# Side-chain changes in a minibinder against RecU

The surface covered by the binder comprised an exposed β-strand, the loops around it and parts of nearby helices on RecU, a Holliday junction resolvase from Bacilli. The 66-residue binder paired its third strand with that strand and laid its helix alongside. All structures and effects described here came from computational prediction and may not reflect real binding.

Target sequence: MAYSRNFRNRMSNDQGQLFERLIDQACWYYRNKGLAMIEKTPEPFRVKRINKDNTFTGWFTGNAQPDYKGTVHGGRALVFEAKFTSKDRIKKSVVTGNQAACLDIYEEMGALVGVCCMIGKTAAFIPWGDWKQMKELFGRQYLLESELVEEYQVPTPGYIDFLHFIKQEERNV

Starting binder: FRFTWSGVIATFIVSLIATEVDGDLVAEVTAKYDPDDPDLLEKYDKLIDGLQDIYDEAAAAREAAR

Folding the sequences together gives this model.
Amino acid sequence: MAYSRNFRNRMSNDQGQLFERLIDQACWYYRNKGLAMIEKTPEPFRVKRINKDNTFTGWFTGNAQPDYKGTVHGGRALVFEAKFTSKDRIKKSVVTGNQAACLDIYEEMGALVGVCCMIGKTAAFIPWGDWKQMKELFGRQYLLESELVEEYQVPTPGYIDFLHFIKQEERNV
Amino acid sequence: FRFTWSGVIATFIVSLIATEVDGDLVAEVTAKYDPDDPDLLEKYDKLIDGLQDIYDEAAAAREAAR
């Protein structure tokens, strides 16, 4: 029985919904091929009702966790935030201080950590070290689509192949 | 224990009440939104991130009240 409706599914932003689906499809593909077991963290806010006066009510029981986390073939942990924008740039501040603190802990433990994002039709995975040093690397606290194309773009063959960066690291000598 | 907060996050007008339910901190949130906003999904994601900050503040206040 289809009982409840996710508030996110009622929103009109088709590109943001596509972004989320393309990451979820990648996770399914990687599991099916034995490449990685990556799971999406459940949303910490559960919408209880949407009211006629353009308000909604729900419960927040969150503990800070990365949007996606799991294990890549070979045993290494991978964690990342997934950030979409309809604008022409993605700001460093889209990863909050609390999210950044959590990602720092995973990185210190040896996990692969980063930010998966999309501007226009360009999907990218930005390593956490580069994200943290965005001003030093690019002179700004945001990235343009052209910088994603040049440095961080990942393939999109029906899903966002965010492991592309890791495939390069898996090659020896 | 009871913690209240109201304000604006990513254009949402928010009212939050955090209480203990079976020993867990639970925040009931009501938010007013513009149903015609073309960026609503992106702003909703920012709301969730901002609510995490307020929830953490409520958790800290709970610890201080112990």
């Amino acid at each position: 029985m289809a009982y409840s409706r996710n508030f996110r599914n009622r929103m009109s932003n088709d590109q943001g919904q596509l972004f989320e689906r393309l990451i979820d499809q990648a996770c399914w593909y990687y599991r099916n091929k034995g490449l990685a077991m990556i799971e999406k963290t459940p949303e910490p806010f559960r919408v209880k009702r949407i009211n006629k006066d353009n308000t909604f009510t729900g419960w927040f029981t969150g503990n800070a966790q990365p949007d996606y986390k799991g294990t890549v073939h070979g045993g290494r942990a991978l964690v990342f935030e997934a950030k979409f924008t309809s604008k022409d740039r993605i700001k460093k501040s889209v990863v909050t201080g609390n999210q950044a603190a959590c990602l720092d802990i995973y990185e210190e433990m040896g996990a692969l950590v980063g930010v998966c994002c999309m501007i226009g039709k360009t999907a990218a995975f930005i390593p956490w070290g580069d994200w943290k040093q965005m001003k030093e690397l690019f002179g700004r606290q945001y990235l343009l689509e052209s910088e994603l194309v040049e440095e961080y773009q990942v393939p999109t063959p029906g899903y966002i192949d965010f492991l592309h960066f890791i495939k390069q690291e898996e090659r020896n000598v | 224990f009871r913690f209240t907060w109201s304000g604006v996050i990513a254009t949402f007008i928010v009212s939050l009440i955090a209480t203990e339910v079976d020993g867990d901190l639970v925040a009931e949130v009501t938010a007013k939104y513009d149903p015609d906003d073309p960026d609503l999904l992106e702003k909703y994601d920012k709301l969730i991130d901002g609510l995490q900050d307020i929830y953490d503040e409520a958790a800290a206040a709970r610890e201080a009240a112990r």

Each step made swaps in the template, the best design up to that point, and was judged against it. Residues belong to the binder unless attributed to RecU or the target.

## 1. A27M and A31V

Both alanines lay in the third strand. Ala27 formed a backbone hydrogen bond with RecU Phe60, while Ala31 paired with and touched RecU Phe56. With these swaps, the binder was predicted to hold the target more avidly, and it became the template. The pairing survived, and Met27 added side-chain contact with RecU Phe60. Larger nonpolar groups probably covered this aromatic surface better, although neither swap was tested alone.

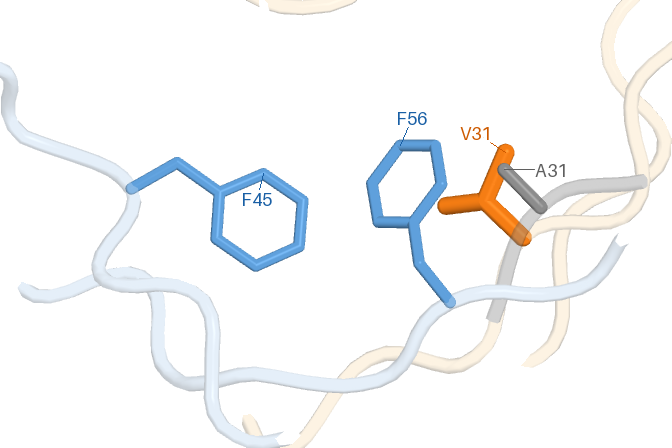
A31V beside RecU Phe45 and Phe56, with the old side chain gray, the new one orange and target residues blue. The close-ups each come from a single predicted structure, whose polar contacts are dashed; some don't hold up in repeat predictions, and the text doesn't count them.

## 2. M27S, E28Y and D45K

Met27 rested on RecU Phe60, Glu28 on RecU Trp59, and the helix residue Asp45 formed salt bridges with RecU Arg8 and Lys83. Predicted binding went down relative to the template. Ser27 kept only its backbone bond, Tyr28 gained contacts with RecU Arg49 and Thr57, and Lys45 turned to RecU Glu20. Reduced nonpolar contact and a positive charge near basic residues plausibly outweighed the gains.

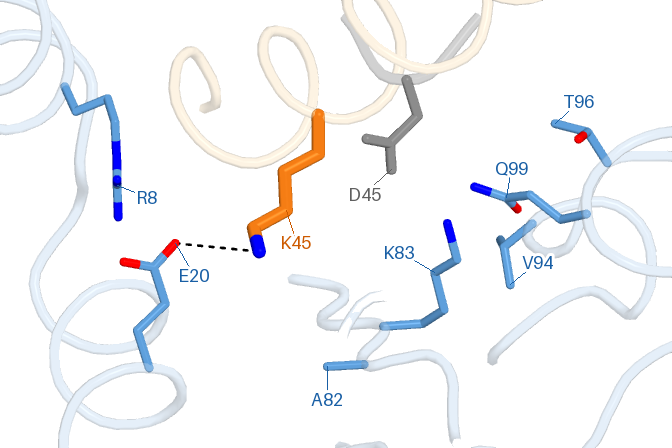
D45K with target residues including Arg8, Glu20 and Lys83.

## 3. R2T and P38E

Arg2 and Pro38 occupied loops without persistent target contact. By the model's reckoning, the variant bound about as well as the template, which was retained. Neither replacement engaged RecU, consistent with the lack of effect.

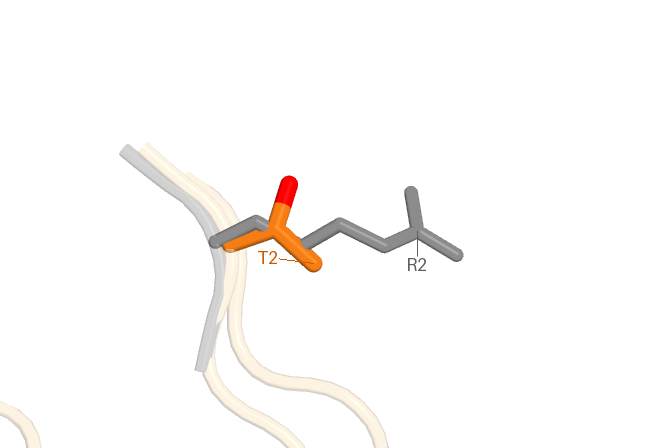
R2T, with no target residue near enough to draw.

## 4. M27L, E42W, Y44R and D49E

Met27 covered RecU Phe60. In the helix, Glu42 grazed RecU Val94, Tyr44 lay against RecU Phe7, Arg8 and Phe56 while hydrogen-bonding to its Glu43, and Asp49 bonded to RecU Thr96 and Asn98. These swaps tended to worsen computed binding. Leu27 preserved its contacts and Trp42 found little to touch. Arg44 formed a salt bridge with RecU Glu43 but left the aromatic patch, and the longer Glu49 lost the hydrogen bonds. Either loss could have been responsible.

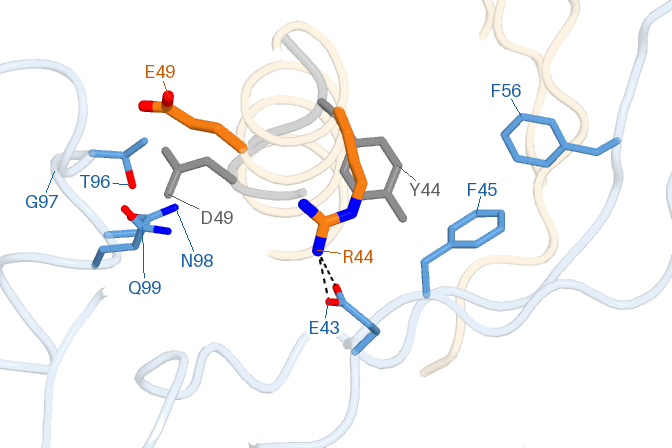
Y44R and D49E with target residues including Glu43, Phe56, Thr96 and Asn98.

## 5. M27R, P35I, Y44L and Q52H

Met27 touched RecU Phe60, Pro35 met RecU Asn54, and Tyr44 occupied the aromatic patch. Gln52, further along the helix, hydrogen-bonded to the backbone of RecU Asn63 and Ala64. With these swaps, the binder was expected to bind less avidly. Arg27 kept its contacts, but Ile35 disengaged, Leu44 reached only RecU Phe7 and Met11, and His52 only RecU Phe60. The missing hydrogen bonds at 44 and 52 likely contributed.

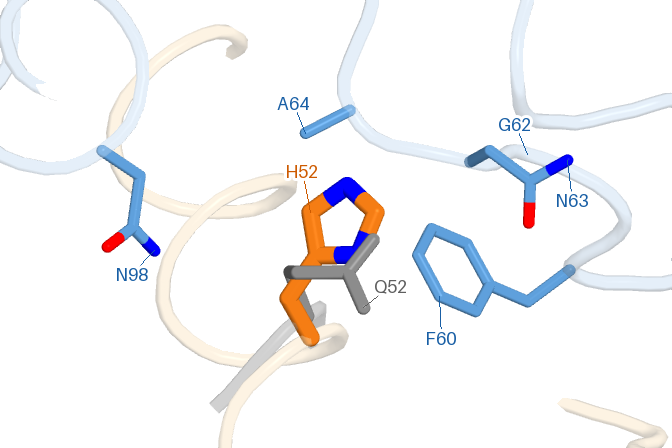
Q52H beside RecU Phe60, Gly62, Asn63, Ala64 and Asn98.

## 6. Y44H and Q52E

Tyr44 bridged RecU Phe7 and Phe56 and bonded to its Glu43, while Gln52 bonded to the target's backbone. Modelled binding fell below the template's. His44 retained its hydrogen bond but no longer reached RecU Phe56. Glu52 lost the backbone bonds, probably because a carboxylate cannot donate hydrogen bonds as an amide does.

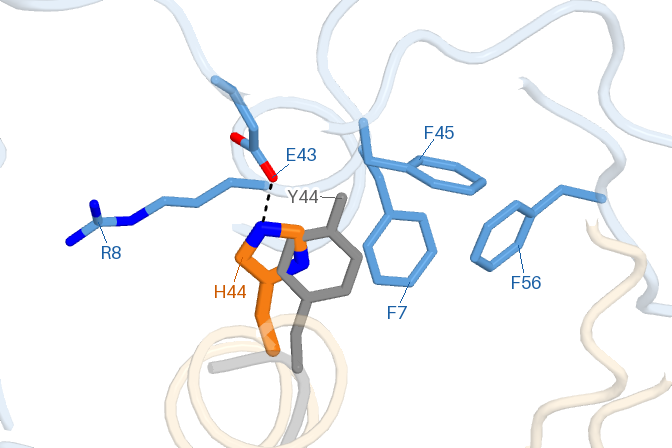
Y44H among RecU Phe7, Arg8, Glu43, Phe45 and Phe56.

## 7. S15E, P38E, Y55W and D56N

Ser15, Pro38 and Asp56 had no lasting target contacts. Tyr55, in the helix, lay over RecU Phe60, Thr61 and Gly62 and bonded to the backbone of that threonine. The model rated this variant a stronger binder, and all four swaps entered the template. Trp55 kept the same partners, Asn56 brushed RecU Asn98, and both glutamates remained unengaged. The broader indole ring may have covered the loop better, but its contribution was not isolated.

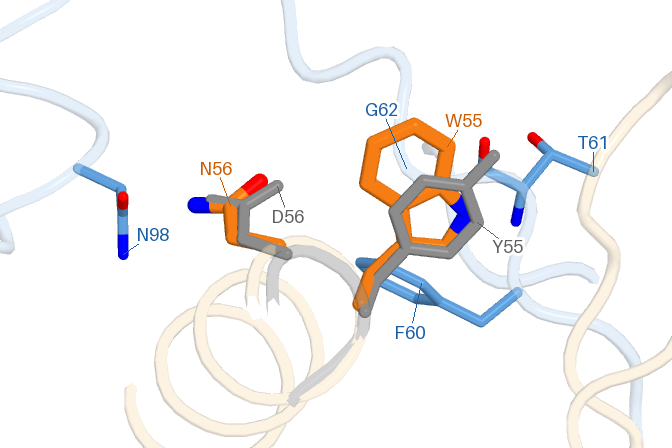
Y55W and D56N beside RecU Phe60, Thr61, Gly62 and Asn98.

## 8. Y33L and Q52N

Tyr33, just beyond the third strand, contacted RecU Phe7, Asn54, Thr55 and Phe56. Gln52 now touched RecU Phe60, Gly62 and Asn98. This pair tended to weaken predicted binding. Leu33 exchanged RecU Thr55 for Met11, and Asn52 bonded to the backbone of RecU Asn63 but lost the target's Gly62 and Asn98. Both smaller side chains may have filled their sites less well.

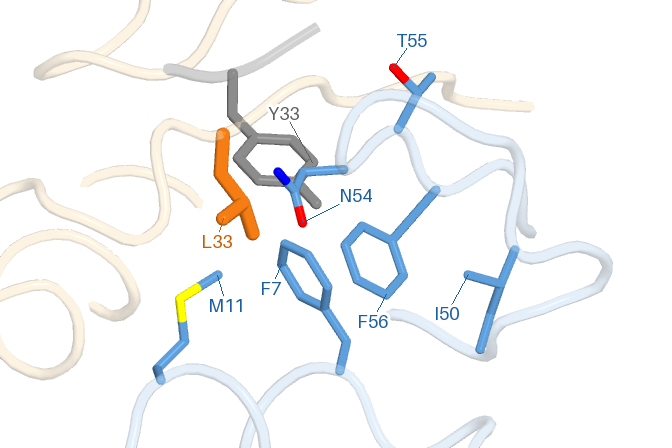
Y33L with target residues including Phe7, Met11, Asn54 and Phe56.

## 9. E28A, L41F and L51E

Glu28 lay on RecU Trp59. In the helix, Leu41 met RecU Arg8, Met11 and Ser12, and Leu51 met RecU Phe45 and Phe60. With these swaps, the binder was predicted to bind far less avidly. Ala28 scarcely reached the tryptophan, and Phe41 shifted towards RecU Phe84. Glu51 remained against both phenylalanines, where burying a charge was probably costly.

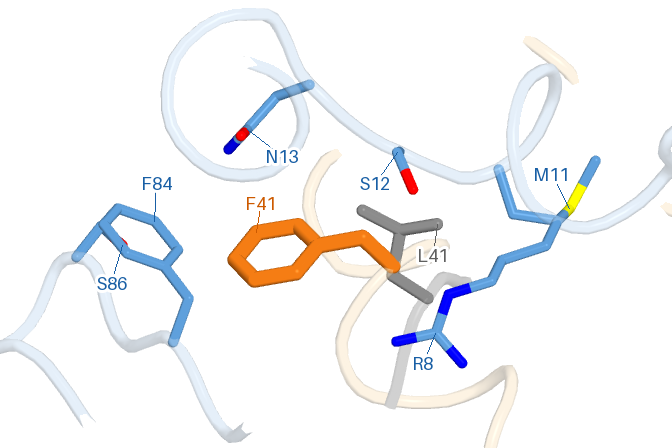
L41F with target residues including Arg8, Met11, Ser12 and Phe84.

## 10. I17E, G23D, L41D and N56D

Ile17 and Gly23 stood clear of the target, Leu41 touched RecU Arg8, Met11 and Ser12, and Asn56 skimmed RecU Asn98. Computed binding declined against the template. Asp41 gave up its packing for a salt bridge with RecU Arg8, and the other new acids made no stable contact. A charge may have been unwelcome beside RecU Met11, though the remote swaps could also have disturbed the fold.

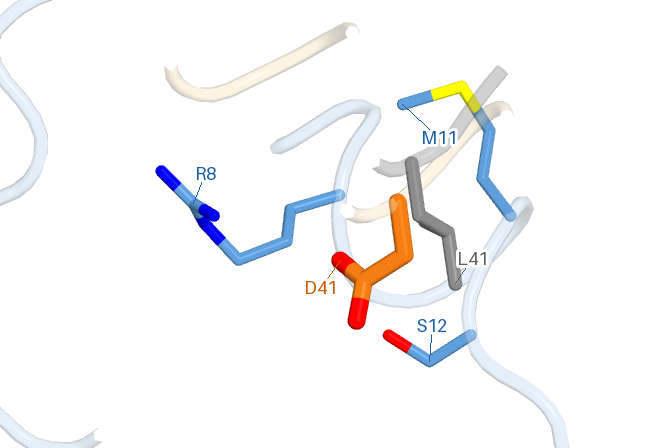
L41D beside RecU Arg8, Met11 and Ser12.

## 11. V31M, I48R, D49N and Q52N

Val31 touched RecU Phe56, and the helix residue Ile48 touched RecU Phe45. Asp49 bonded to RecU Thr96 and Asn98, and Gln52 to the backbone of RecU Gly62. By the model's estimate, this was a much weaker binder. Met31 moved to RecU Phe7 and Phe45, and both asparagines lost the hydrogen bonds. Arg48 paired with RecU Glu43 but approached the target's Arg8 and Lys83, so repulsion likely compounded the losses.

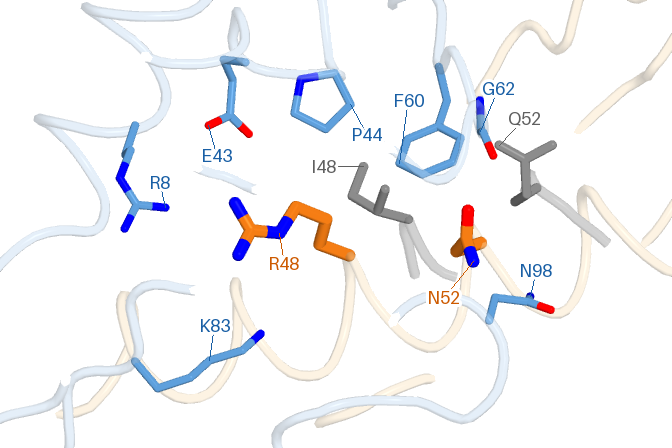
Q52N and I48R with target residues including Arg8, Glu43, Phe60 and Lys83.

## 12. V31P, D45T and D49E

Val31 paired with RecU Phe56, Asp45 bridged RecU Arg8 and Lys83, and Asp49 bonded to RecU Thr96 and Asn98. Together, the swaps sharply worsened modelled binding. Thr45 lost the salt bridges and Glu49 the hydrogen bonds, which probably removed the helix's main polar anchors. Pro31 kept its contacts, although proline generally strains a strand.

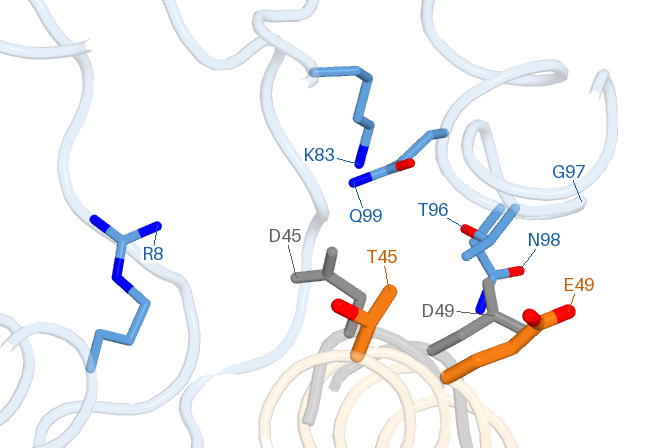
D49E and D45T with target residues including Arg8, Lys83, Thr96 and Asn98.

## 13. V29I, D45A and L51V

Val29 paired with RecU Gly58 and touched its Phe45, Asp45 held its salt bridges, and Leu51 spanned RecU Phe45 and Phe60. With these swaps, the binder was expected to hold the target less tightly. Ile29 gained RecU Phe60, but Val51 lost RecU Phe45 and Ala45 disengaged. Removing the acid again offered a likely explanation.

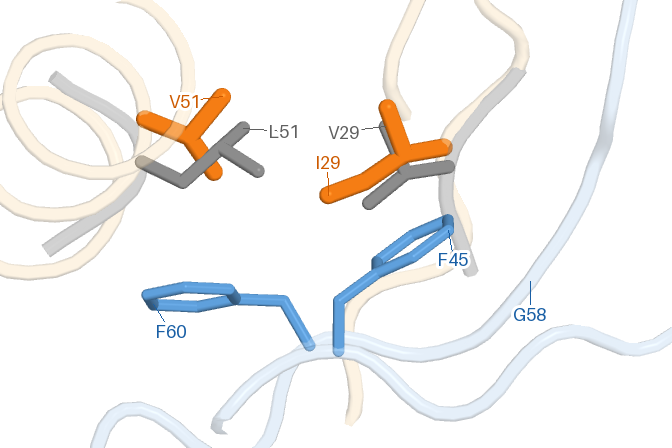
V29I and L51V beside RecU Phe45, Gly58 and Phe60.

## 14. V26M and E28Q

Both strand residues, Val26 and Glu28, rested against RecU Trp59. Predicted binding stayed roughly level, and the template was kept. Both replacements preserved that contact, with Met26 also reaching RecU Thr61. The tryptophan apparently accepted either a charged or a neutral neighbor at 28.

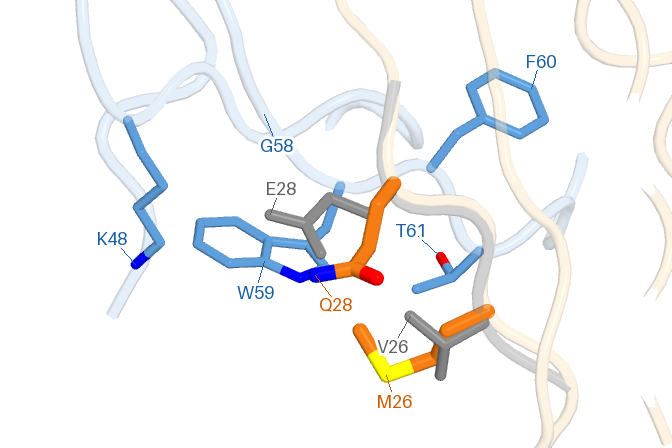
V26M and E28Q with target residues including Lys48, Trp59 and Thr61.

## 15. D24P and W55Y

Asp24, in the third strand, had no regular target partner. Trp55 covered RecU Phe60, Thr61 and Gly62 and bonded to the threonine's backbone. The model judged the variant a weaker binder than the template. Tyr55 touched the same residues without that bond, and Pro24 touched none. The smaller ring or a proline-distorted strand could have been responsible.

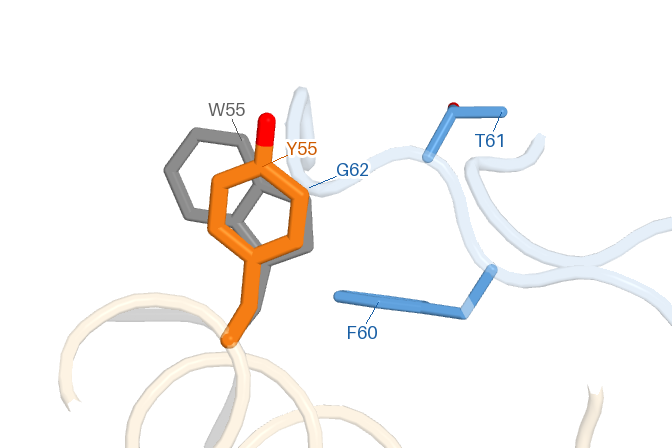
W55Y against RecU Phe60, Thr61 and Gly62.

## 16. F1M, E20D and L41A

Phe1 and Glu20 made no sustained target contact, whereas Leu41 lay against RecU Arg8, Met11 and Ser12. This combination tended to improve computed binding and became the template. Met1 and Asp20 remained unengaged. Ala41 formed a backbone hydrogen bond with RecU Met11, and Tyr44 gained contacts with RecU Met11 and Glu43. A small, uncharged residue may have let the helix settle better, although Phe41 had made the same backbone bond in a variant that fared poorly.

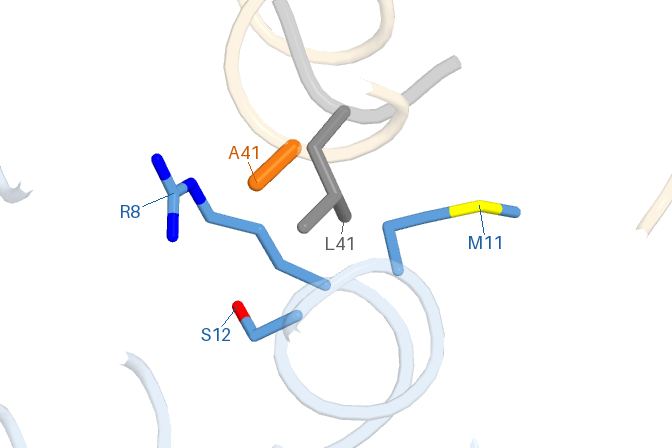
L41A beside RecU Arg8, Met11 and Ser12.

## 17. V31A, I48V and W55Y

Val31 touched RecU Phe56, Ile48 met RecU Pro44 and Phe45, and Trp55 covered RecU Phe60 to Gly62. With these swaps, the binder was predicted to bind less avidly. Ala31 and Tyr55 kept their partners, but Val48 was left with only glancing contacts. Shrinking all three side chains probably loosened the nonpolar interface.

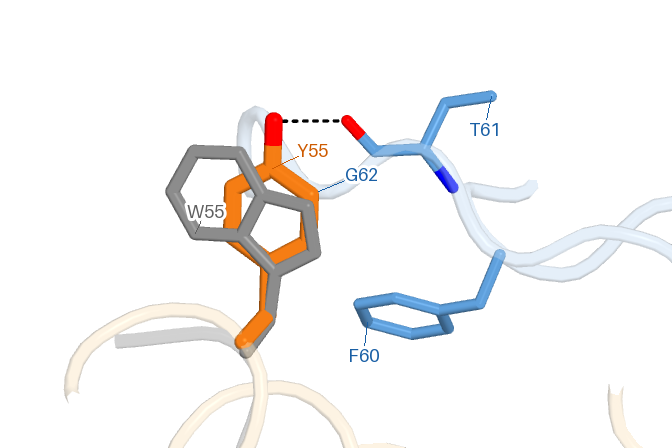
W55Y beside RecU Phe60, Thr61 and Gly62.

## 18. L25E and E42F

Leu25, in the third strand, only grazed RecU Thr61, while Glu42 now formed a salt bridge with RecU Lys91. Modelled binding dropped relative to the template. Glu25 remained marginal, and Phe42 merely brushed RecU Val94. Trading an ion pair for a poorly buried ring was a plausible cause.

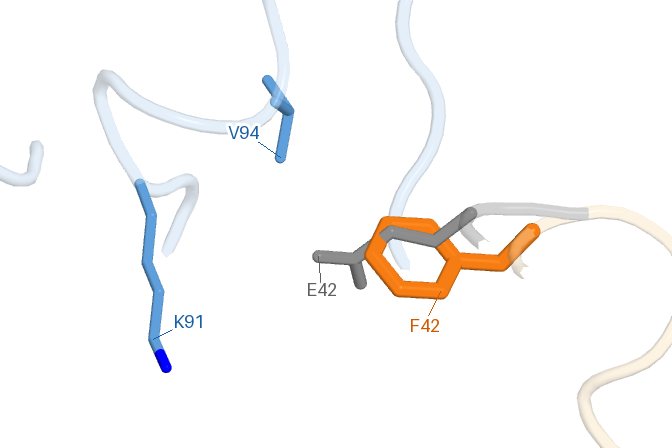
E42F near RecU Lys91 and Val94.

## 19. Y44L, D45S, D49Y and L51T

Tyr44 contacted RecU Phe7, Arg8, Met11 and Glu43, Asp45 bridged RecU Arg8 and Lys83, Asp49 bonded to RecU Thr96 and Asn98, and Leu51 touched RecU Phe60. By the model's reckoning, the variant was a far weaker binder. It could not be placed reliably on the target, so its contacts remained uncertain. Too many helix anchors had presumably been removed at once.

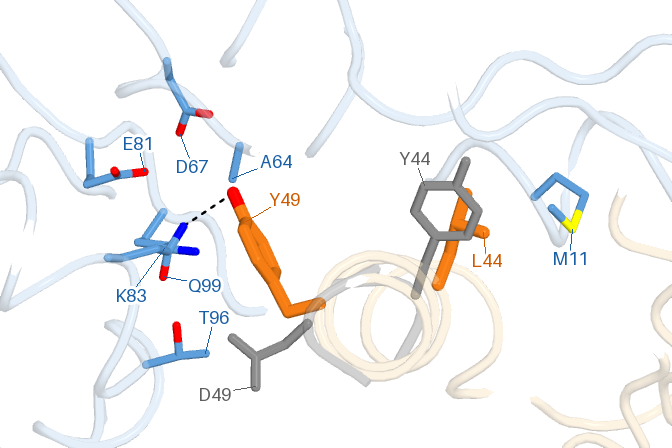
D49Y and Y44L with target residues including Met11, Lys83, Thr96 and Gln99.

## What RecU asked of a binder

The best design came from step 16 and carried F1M, S15E, E20D, A27M, A31V, P38E, L41A, Y55W and D56N. Its predicted binding far exceeded the starting binder's, and its interface was modelled with confidence.

Final binder: MRFTWSGVIATFIVELIATDVDGDLVMEVTVKYDPDDEDLAEKYDKLIDGLQDIWNEAAAAREAAR

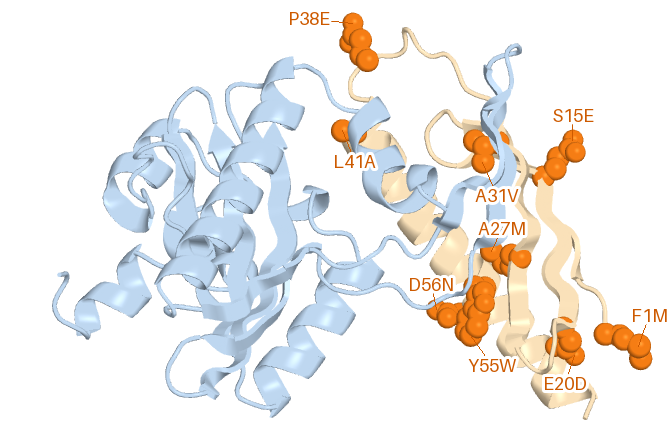
The final complex, with the target pale blue, the binder pale orange and side chains differing from the start as orange spheres.

Because swaps always came in groups, preferences at single positions remained inferences. The predictions favored a strand paired with RecU Asn54 to Phe60 through binder positions 27, 29, 31 and 33. Nonpolar side chains at 27, 29, 31, 48 and 51, with tryptophan at 55, suited the surface around RecU Phe45, Phe56 and Phe60. Tyrosines at 33 and 44 and a small, uncharged residue at 41 suited the region near RecU Met11.

On the helix's polar side, the predictions favored aspartate at 45 for RecU Arg8 and Lys83, aspartate specifically at 49 for RecU Thr96 and Asn98, glutamine at 52, and glutamate at 42 for RecU Lys91. They argued against positive charge at 45 or 48, an acid at 41 or 51, bulky rings at 42, and trimming the side chains that covered the target's aromatic residues.